Interviewer: This site on the beta-alanine degradation protein BauB poses a chemical problem: covering largely hydrophobic strands while accommodating the polar and charged groups among them.

The target sequence is: MHGRVGPRGGPMSGPQDRPKAVGTVQVDNERVIVTEWRFAPGAETGQHRHGFDYVVVPMTTGALRLQTPAGEVTSQLVAGQAYYRPAGVEHNVINAHEGECVFVEIEIKPAAGAAGAGGSQ

The starting 69-residue minibinder is: QAVLTPEERRNRRTKRAIARIAINLMGLSEEQKQRLRNLLRQGKVNEAFEVAIEYLIKFLAREKAASAQ

A model of the two together, with the target as the first chain:
Amino acid sequence: MHGRVGPRGGPMSGPQDRPKAVGTVQVDNERVIVTEWRFAPGAETGQHRHGFDYVVVPMTTGALRLQTPAGEVTSQLVAGQAYYRPAGVEHNVINAHEGECVFVEIEIKPAAGAAGAGGSQ
Amino acid sequence: QAVLTPEERRNRRTKRAIARIAINLMGLSEEQKQRLRNLLRQGKVNEAFEVAIEYLIKFLAREKAASAQ
């Protein structure tokens, strides 16, 4: 019989395993989804596709590597300098900075006709 | 309200940070900036966040229109 408790210890997973970024949804209402993303150095989101237009709000300054179907692109983050991305972006996001990278994504839902109905929490 | 969980405190910090970043975005009028500053000074973090989101959405609409020209 196999399978006792796995012996996966240690501070590193291996040369080709990246840590996972931690996404924390902070707001999800009828207008927006606000998610804080925290990346240890070298951490990644995994491949994903965005279903909404979104704004990235960097909390730290650093660099991202974006792995897209068309290839790899480097993006620079400057704390406080927000930028826009359209729906349909498909990529894996990797922290290329040697320190922690933090940014907030604000996904903007299409107008749902619920003007004035949304709320804070 | 009097006692916030660590998660709720983090969420309030993020909302406050977003409102402060909106104050620094190009294209806000001085009136819009002052409105956000007043809300933050009053501790009305949720309202400041909602106003900041509206300003960010309008900023995006202008950026998209400008790119289409």

Designer: The binder meets that surface with its first and third helices. All structures and binding effects here are computed, and none has been tested experimentally. Each candidate is made from, and compared with, the working design, meaning the best so far.

Interviewer: After F49N, does the binder hold the target more or less avidly?

Designer: Far less avidly, the prediction says. In helix 3, Phe49 rests against target Val27 and Val34. With asparagine, no reliable bound arrangement emerges, plausibly because a small polar amide covers those valines poorly. Phe49 stays.

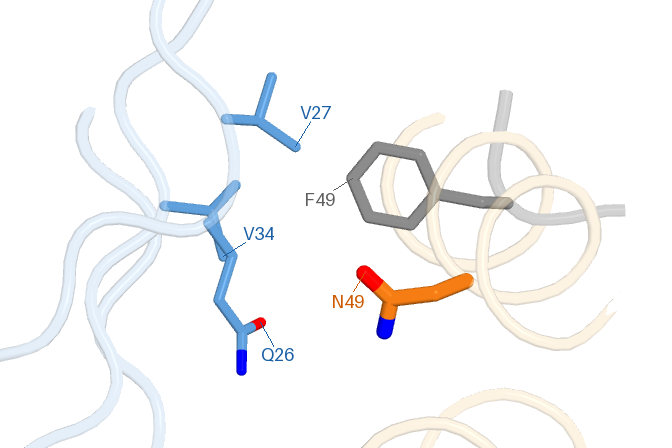
F49N near target Gln26, Val27 and Val34, with the old side chain gray, the new one orange and target residues blue. Here and below, any dashes link polar atoms that lie close in one sampled model; a bond that most other predictions lack is treated as absent in the text.

Interviewer: Does the E54W candidate bind more tightly than the working design?

Designer: No, predicted binding is weaker. Glu54, in helix 3, forms a salt bridge with target Arg31, which neutral tryptophan cannot do. The lost charge is a likely cause, though the new complex is too uncertain to interpret.

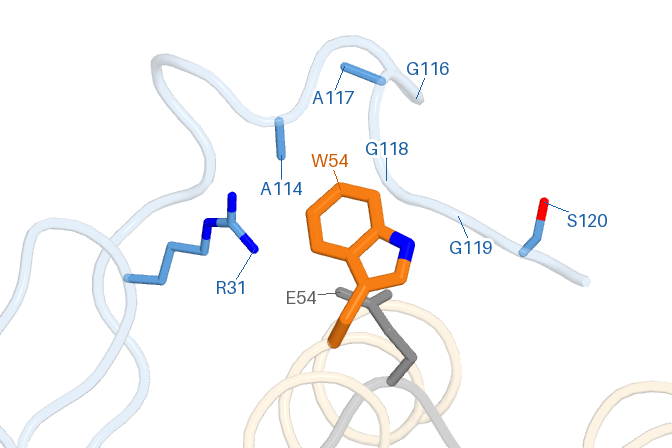
E54W with target Arg31 and residues from Ala114 to Ser120.

Interviewer: Can you tell me whether F49N with E50F damages the interface?

Designer: Yes, binding is expected to suffer badly. Helix 3 gives up both the ring against target Val27 and Val34 and Glu50's salt bridge to target Arg31. No dependable placement emerges, so nothing suggests that the neighboring phenylalanine compensates.

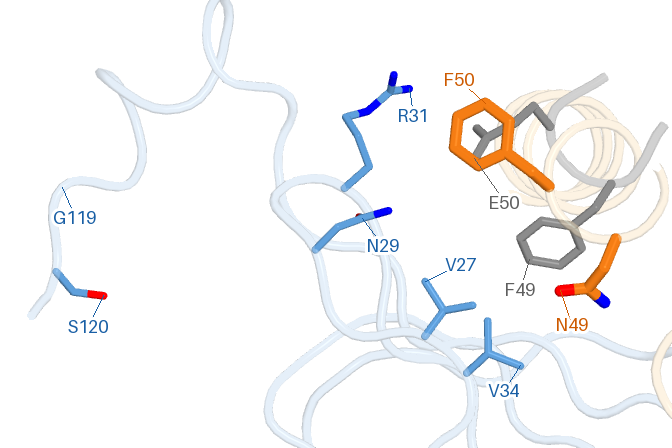
F49N and E50F near target Val27, Asn29, Arg31 and Val34.

Interviewer: Is the binder improved by N11Y with T14Y?

Designer: It appears not; modeled binding worsens greatly. Both original helix 1 residues touch target Gln26, and Thr14 also hydrogen-bonds to it and meets target Val104. Two tyrosines may crowd this spot, but their placement is uncertain and neither can be blamed alone.

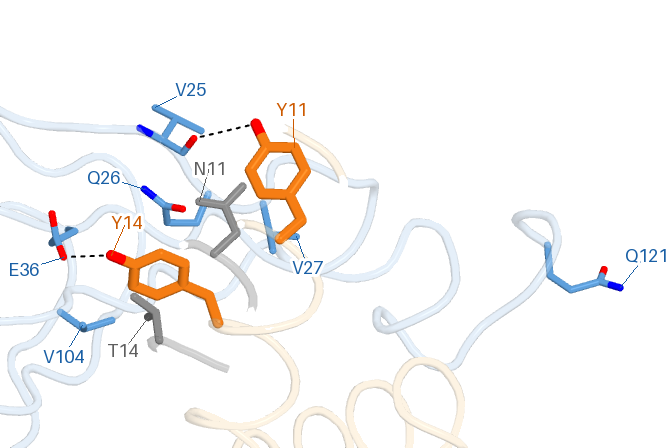
N11Y and T14Y near target Gln26, Glu36 and Val104.

Interviewer: How would you classify N11T for affinity: enhancing, neutral or detrimental?

Designer: Strongly enhancing, by prediction, and it enters the working design. Threonine lies against target Gln26 just as asparagine does, so the contacts alone don't explain the gain.

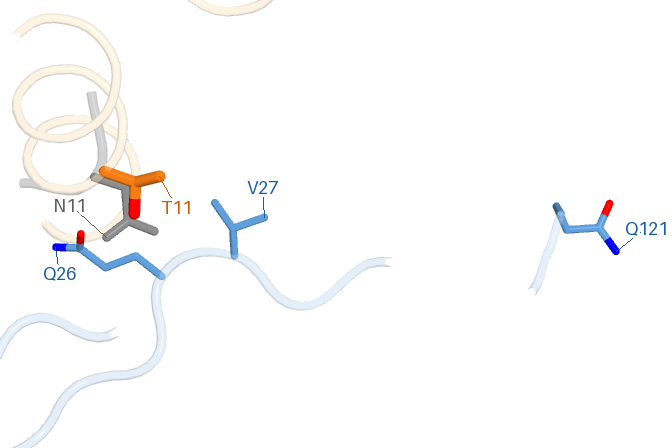
N11T near target Gln26, Val27 and Gln121.

Interviewer: With E50W, is binding more or less avid?

Designer: Much less avid, as computed. The binder trades Glu50's salt bridge with target Arg31 for tryptophan contacts with target Asn29 and Val32. I infer that the charge pair is worth more here than the added packing.

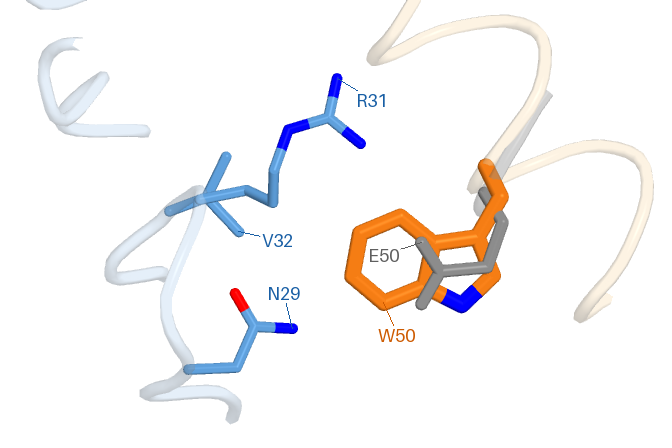
E50W near target Asn29, Arg31 and Val32.

Interviewer: Does combining I21V with E50W give tighter binding than the working design?

Designer: No, it is predicted to be far weaker. In helix 1, Ile21 touches target Val57 and Gly80, while the shorter valine reaches only Gly80. Trp50 again meets target Asn29 and Val32 in place of the salt bridge. Since E50W is costly alone, valine's effect is unclear. Neither is kept.

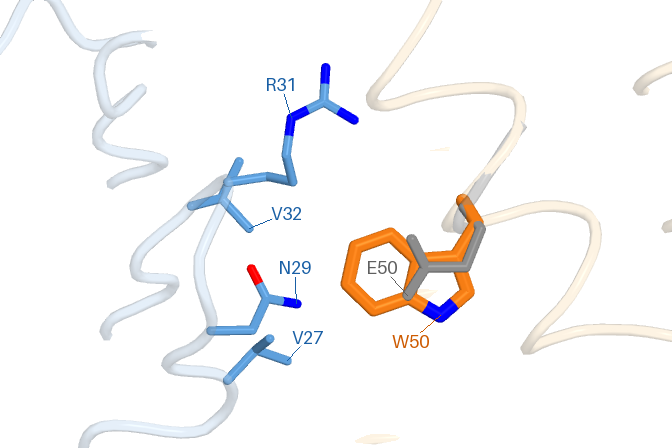
E50W in this candidate, near target Val27, Asn29, Arg31 and Val32.

Interviewer: Would I18M damage the interface?

Designer: Yes, modeled binding suffers severely. Both side chains reach from helix 1 to target Ile106, and binder Thr14 even gains a hydrogen bond to target Glu36. Those contacts don't account for the loss; perhaps flexible methionine fits less snugly than branched isoleucine.

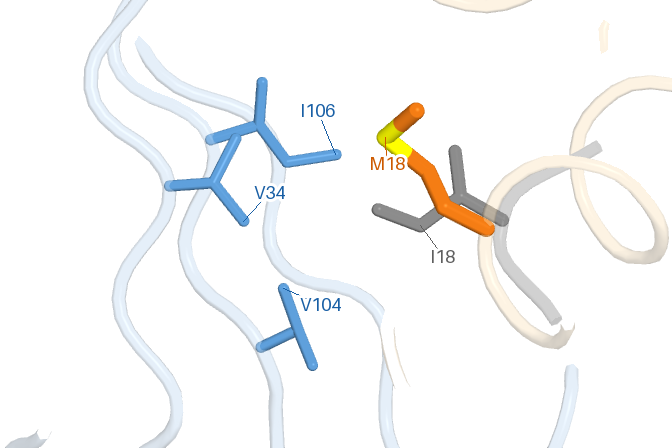
I18M near target Val34, Val104 and Ile106.

Interviewer: Do T11I and I21A together improve the binder?

Designer: The prediction suggests so, and both are carried forward. Ile11 keeps threonine's contact with target Gln26. Ala21 retains target Val57 but lets go of Gly80 in this model, while binder Ile18 gains target Val34. A smaller residue may let helix 1 settle differently, but either substitution could supply the benefit.

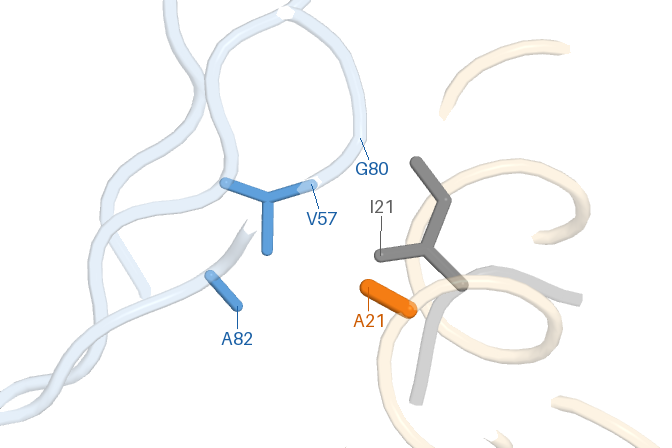
I21A near target Val57, Gly80 and Ala82.

Interviewer: Is L60A enhancing, neutral or detrimental?

Designer: Enhancing for computed affinity, so it joins the working design. In helix 3, Leu60 touches target Tyr84 and Ile108; alanine keeps only Tyr84. However, binder Ile53, Phe59 and Glu63 gain contacts with target Ile106, Val55 and Tyr84, respectively, while binder Ile18 loses target Val34. Removing bulk may let the rest of helix 3 sit closer.

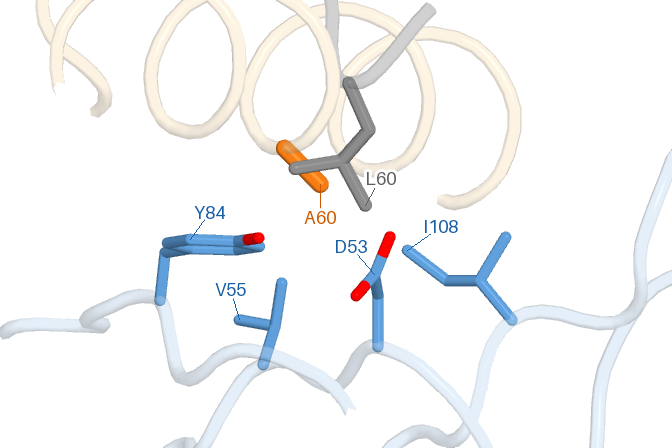
L60A near target Asp53, Val55, Tyr84 and Ile108.

Interviewer: After A21Y, does it bind more or less avidly?

Designer: Apparently neither; predicted binding looks about the same. Ala21 now touches target Val57 and Gly80. Tyrosine adds target Met59, and binder Phe59 picks up target Ala82. There seems to be room for a ring but no reward, so alanine stays.

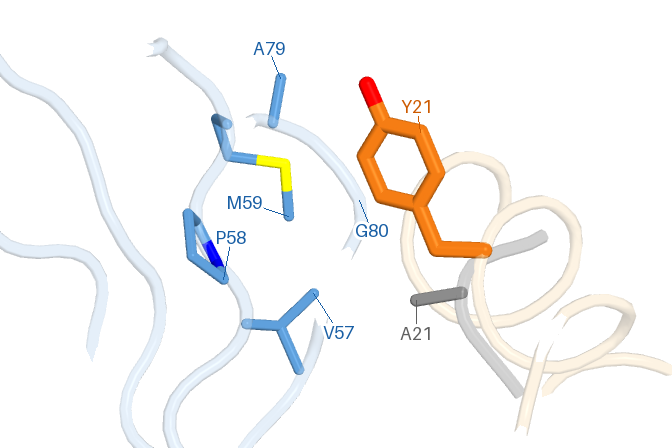
A21Y near target Val57, Met59 and Gly80.

Interviewer: Does the candidate with T14L and F49Y bind more tightly?

Designer: No, binding is expected to be much weaker. Leu14 keeps target Gln26 and Val104 and adds Glu36 and Met59, but lacks threonine's hydrogen bond. Tyr49 only grazes the target valines that phenylalanine covers. Binder Ile18 and Ile57 gain contacts, while Ile11 and Ala21 lose some. The missing hydrogen bond, a hydroxyl beside a greasy patch, or both could be responsible.

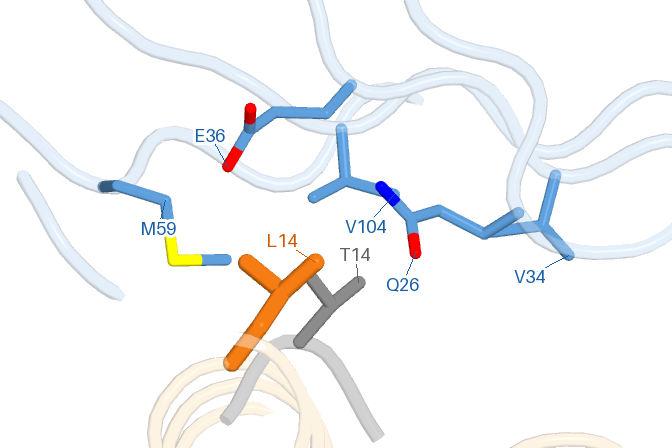
T14L near target Gln26, Val34, Glu36, Met59 and Val104.

Interviewer: Can you say whether T14F with E54Y harms the interface?

Designer: Yes, predicted binding suffers. Phe14 spreads over target Gln26, Val34, Glu36 and Val104 without the hydrogen bond, and Tyr54 gives up the bridge to target Arg31 without finding a stable partner. Other packing shifts, with binder Ile11, Ala17 and Ile18 leaving their former partners. Both lost polar interactions may matter, though their effects aren't separable here.

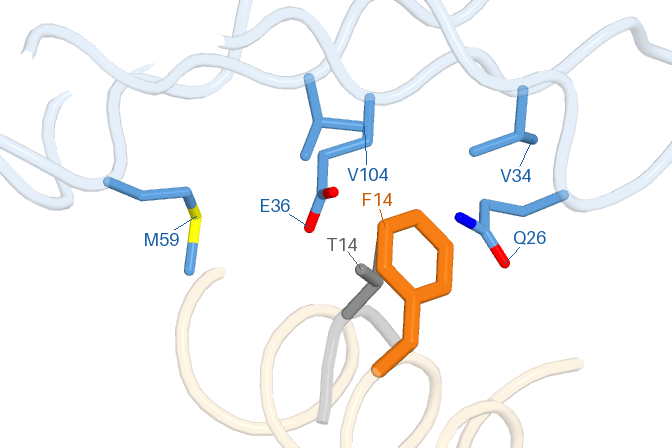
T14F near target Gln26, Val34, Glu36, Met59 and Val104.

Interviewer: Is the binder improved by S67Q?

Designer: It appears not; computed binding hardly changes. Ser67, near the end of helix 3, has no lasting contact, whereas glutamine reaches target Tyr84. Such a peripheral touch may be worth little, and serine stays.

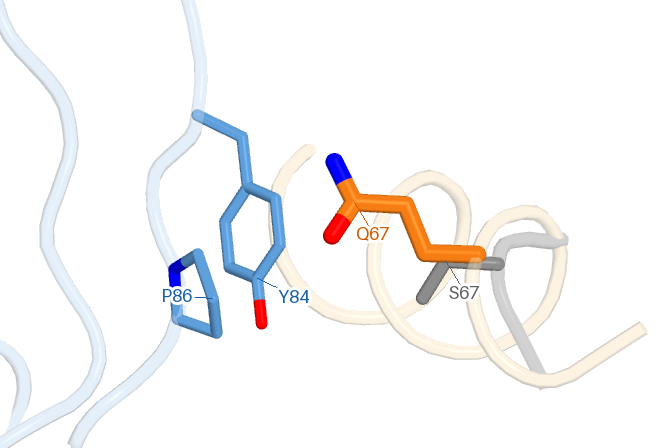
S67Q near target Tyr84 and Pro86.

Interviewer: How do you classify the effect of A21G on affinity?

Designer: Detrimental, in the model. Alanine sits against target Val57 and Gly80, while glycine merely brushes them and Ala82. Binder Ile18 gains packing and Asn24 hydrogen-bonds to the target's Gly80 backbone, but binder Ile53, Ile57 and Phe59 lose contacts. Glycine may leave a gap or loosen the helix, so alanine stays.

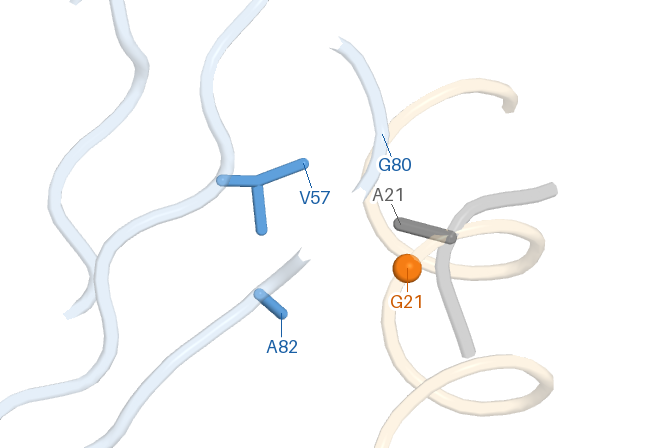
A21G near target Val57, Gly80 and Ala82.

Interviewer: Does F59W make binding more or less avid?

Designer: Neither, by prediction. In helix 3, Phe59 lies against target Val55 and Tyr83; tryptophan keeps both and adds Tyr84. The smaller ring seems sufficient and is retained.

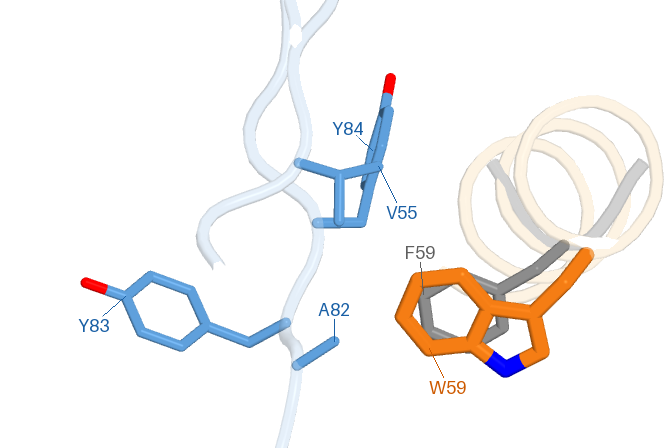
F59W near target Val55, Ala82, Tyr83 and Tyr84.

Interviewer: Does the E63Q candidate bind more tightly than the working design?

Designer: No, modeled binding is essentially unchanged. Either side chain reaches from helix 3 to target Tyr84, suggesting that this contact needs no charge. Binder Ala21 and Phe59 lose target Val57 and Val55, respectively, without evident cost. Glu63 stays.

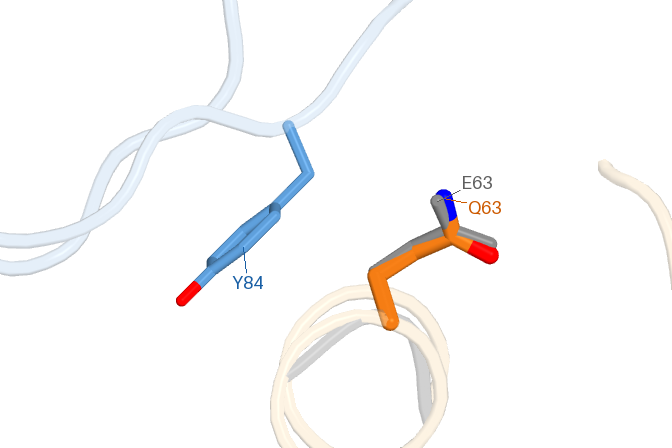
E63Q beside target Tyr84.

Interviewer: Which design ranks best overall?

Designer: The one carrying N11I, I21A and L60A relative to the start. It is predicted to bind far better, with a confidently modeled interface.

Its sequence is: QAVLTPEERRIRRTKRAIARAAINLMGLSEEQKQRLRNLLRQGKVNEAFEVAIEYLIKFAAREKAASAQ

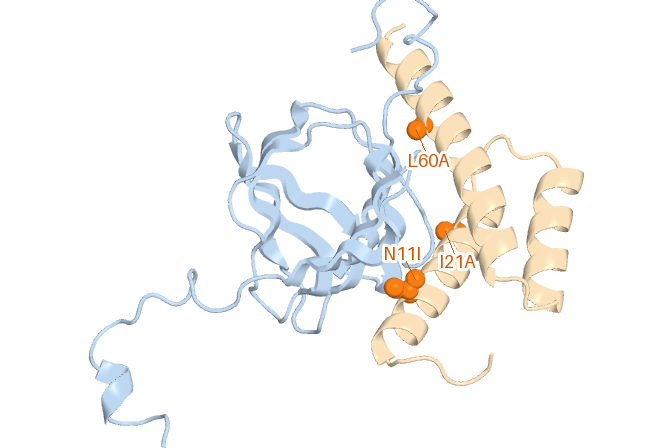
The final complex, with the target pale blue, the binder pale orange and the side chains from N11I, I21A and L60A as orange spheres.

Interviewer: What does this target want from a binder?

Designer: The predictions favor a hydrophobic face with specific polar partners. Naming binder residues first, the packing comes from Phe49 on Val27 and Val34, Ile18 and Ile53 on Ile106, Ile57 on Ile108, Ala17 on Met59, and an aromatic ring at 59 on Val55 and Tyr83. Thr14 hydrogen-bonds to Gln26, Glu50 and Glu54 pair with Arg31, and Lys64 pairs with Asp53. The roles of binder positions 17, 53, 57 and 64 rest on modeled contacts alone.

Elsewhere on the binder, the predictions favor branched threonine or isoleucine at 11 and small alanine at 60, and accept alanine or tyrosine at 21. They disfavor glycine at 21, methionine at 18, asparagine at 49, and aromatic replacements for the glutamates at 50 and 54. Larger residues at 14 also look risky, although they appear only in paired substitutions. Extra bulk that merely touches more of this target brings no dependable predicted gain.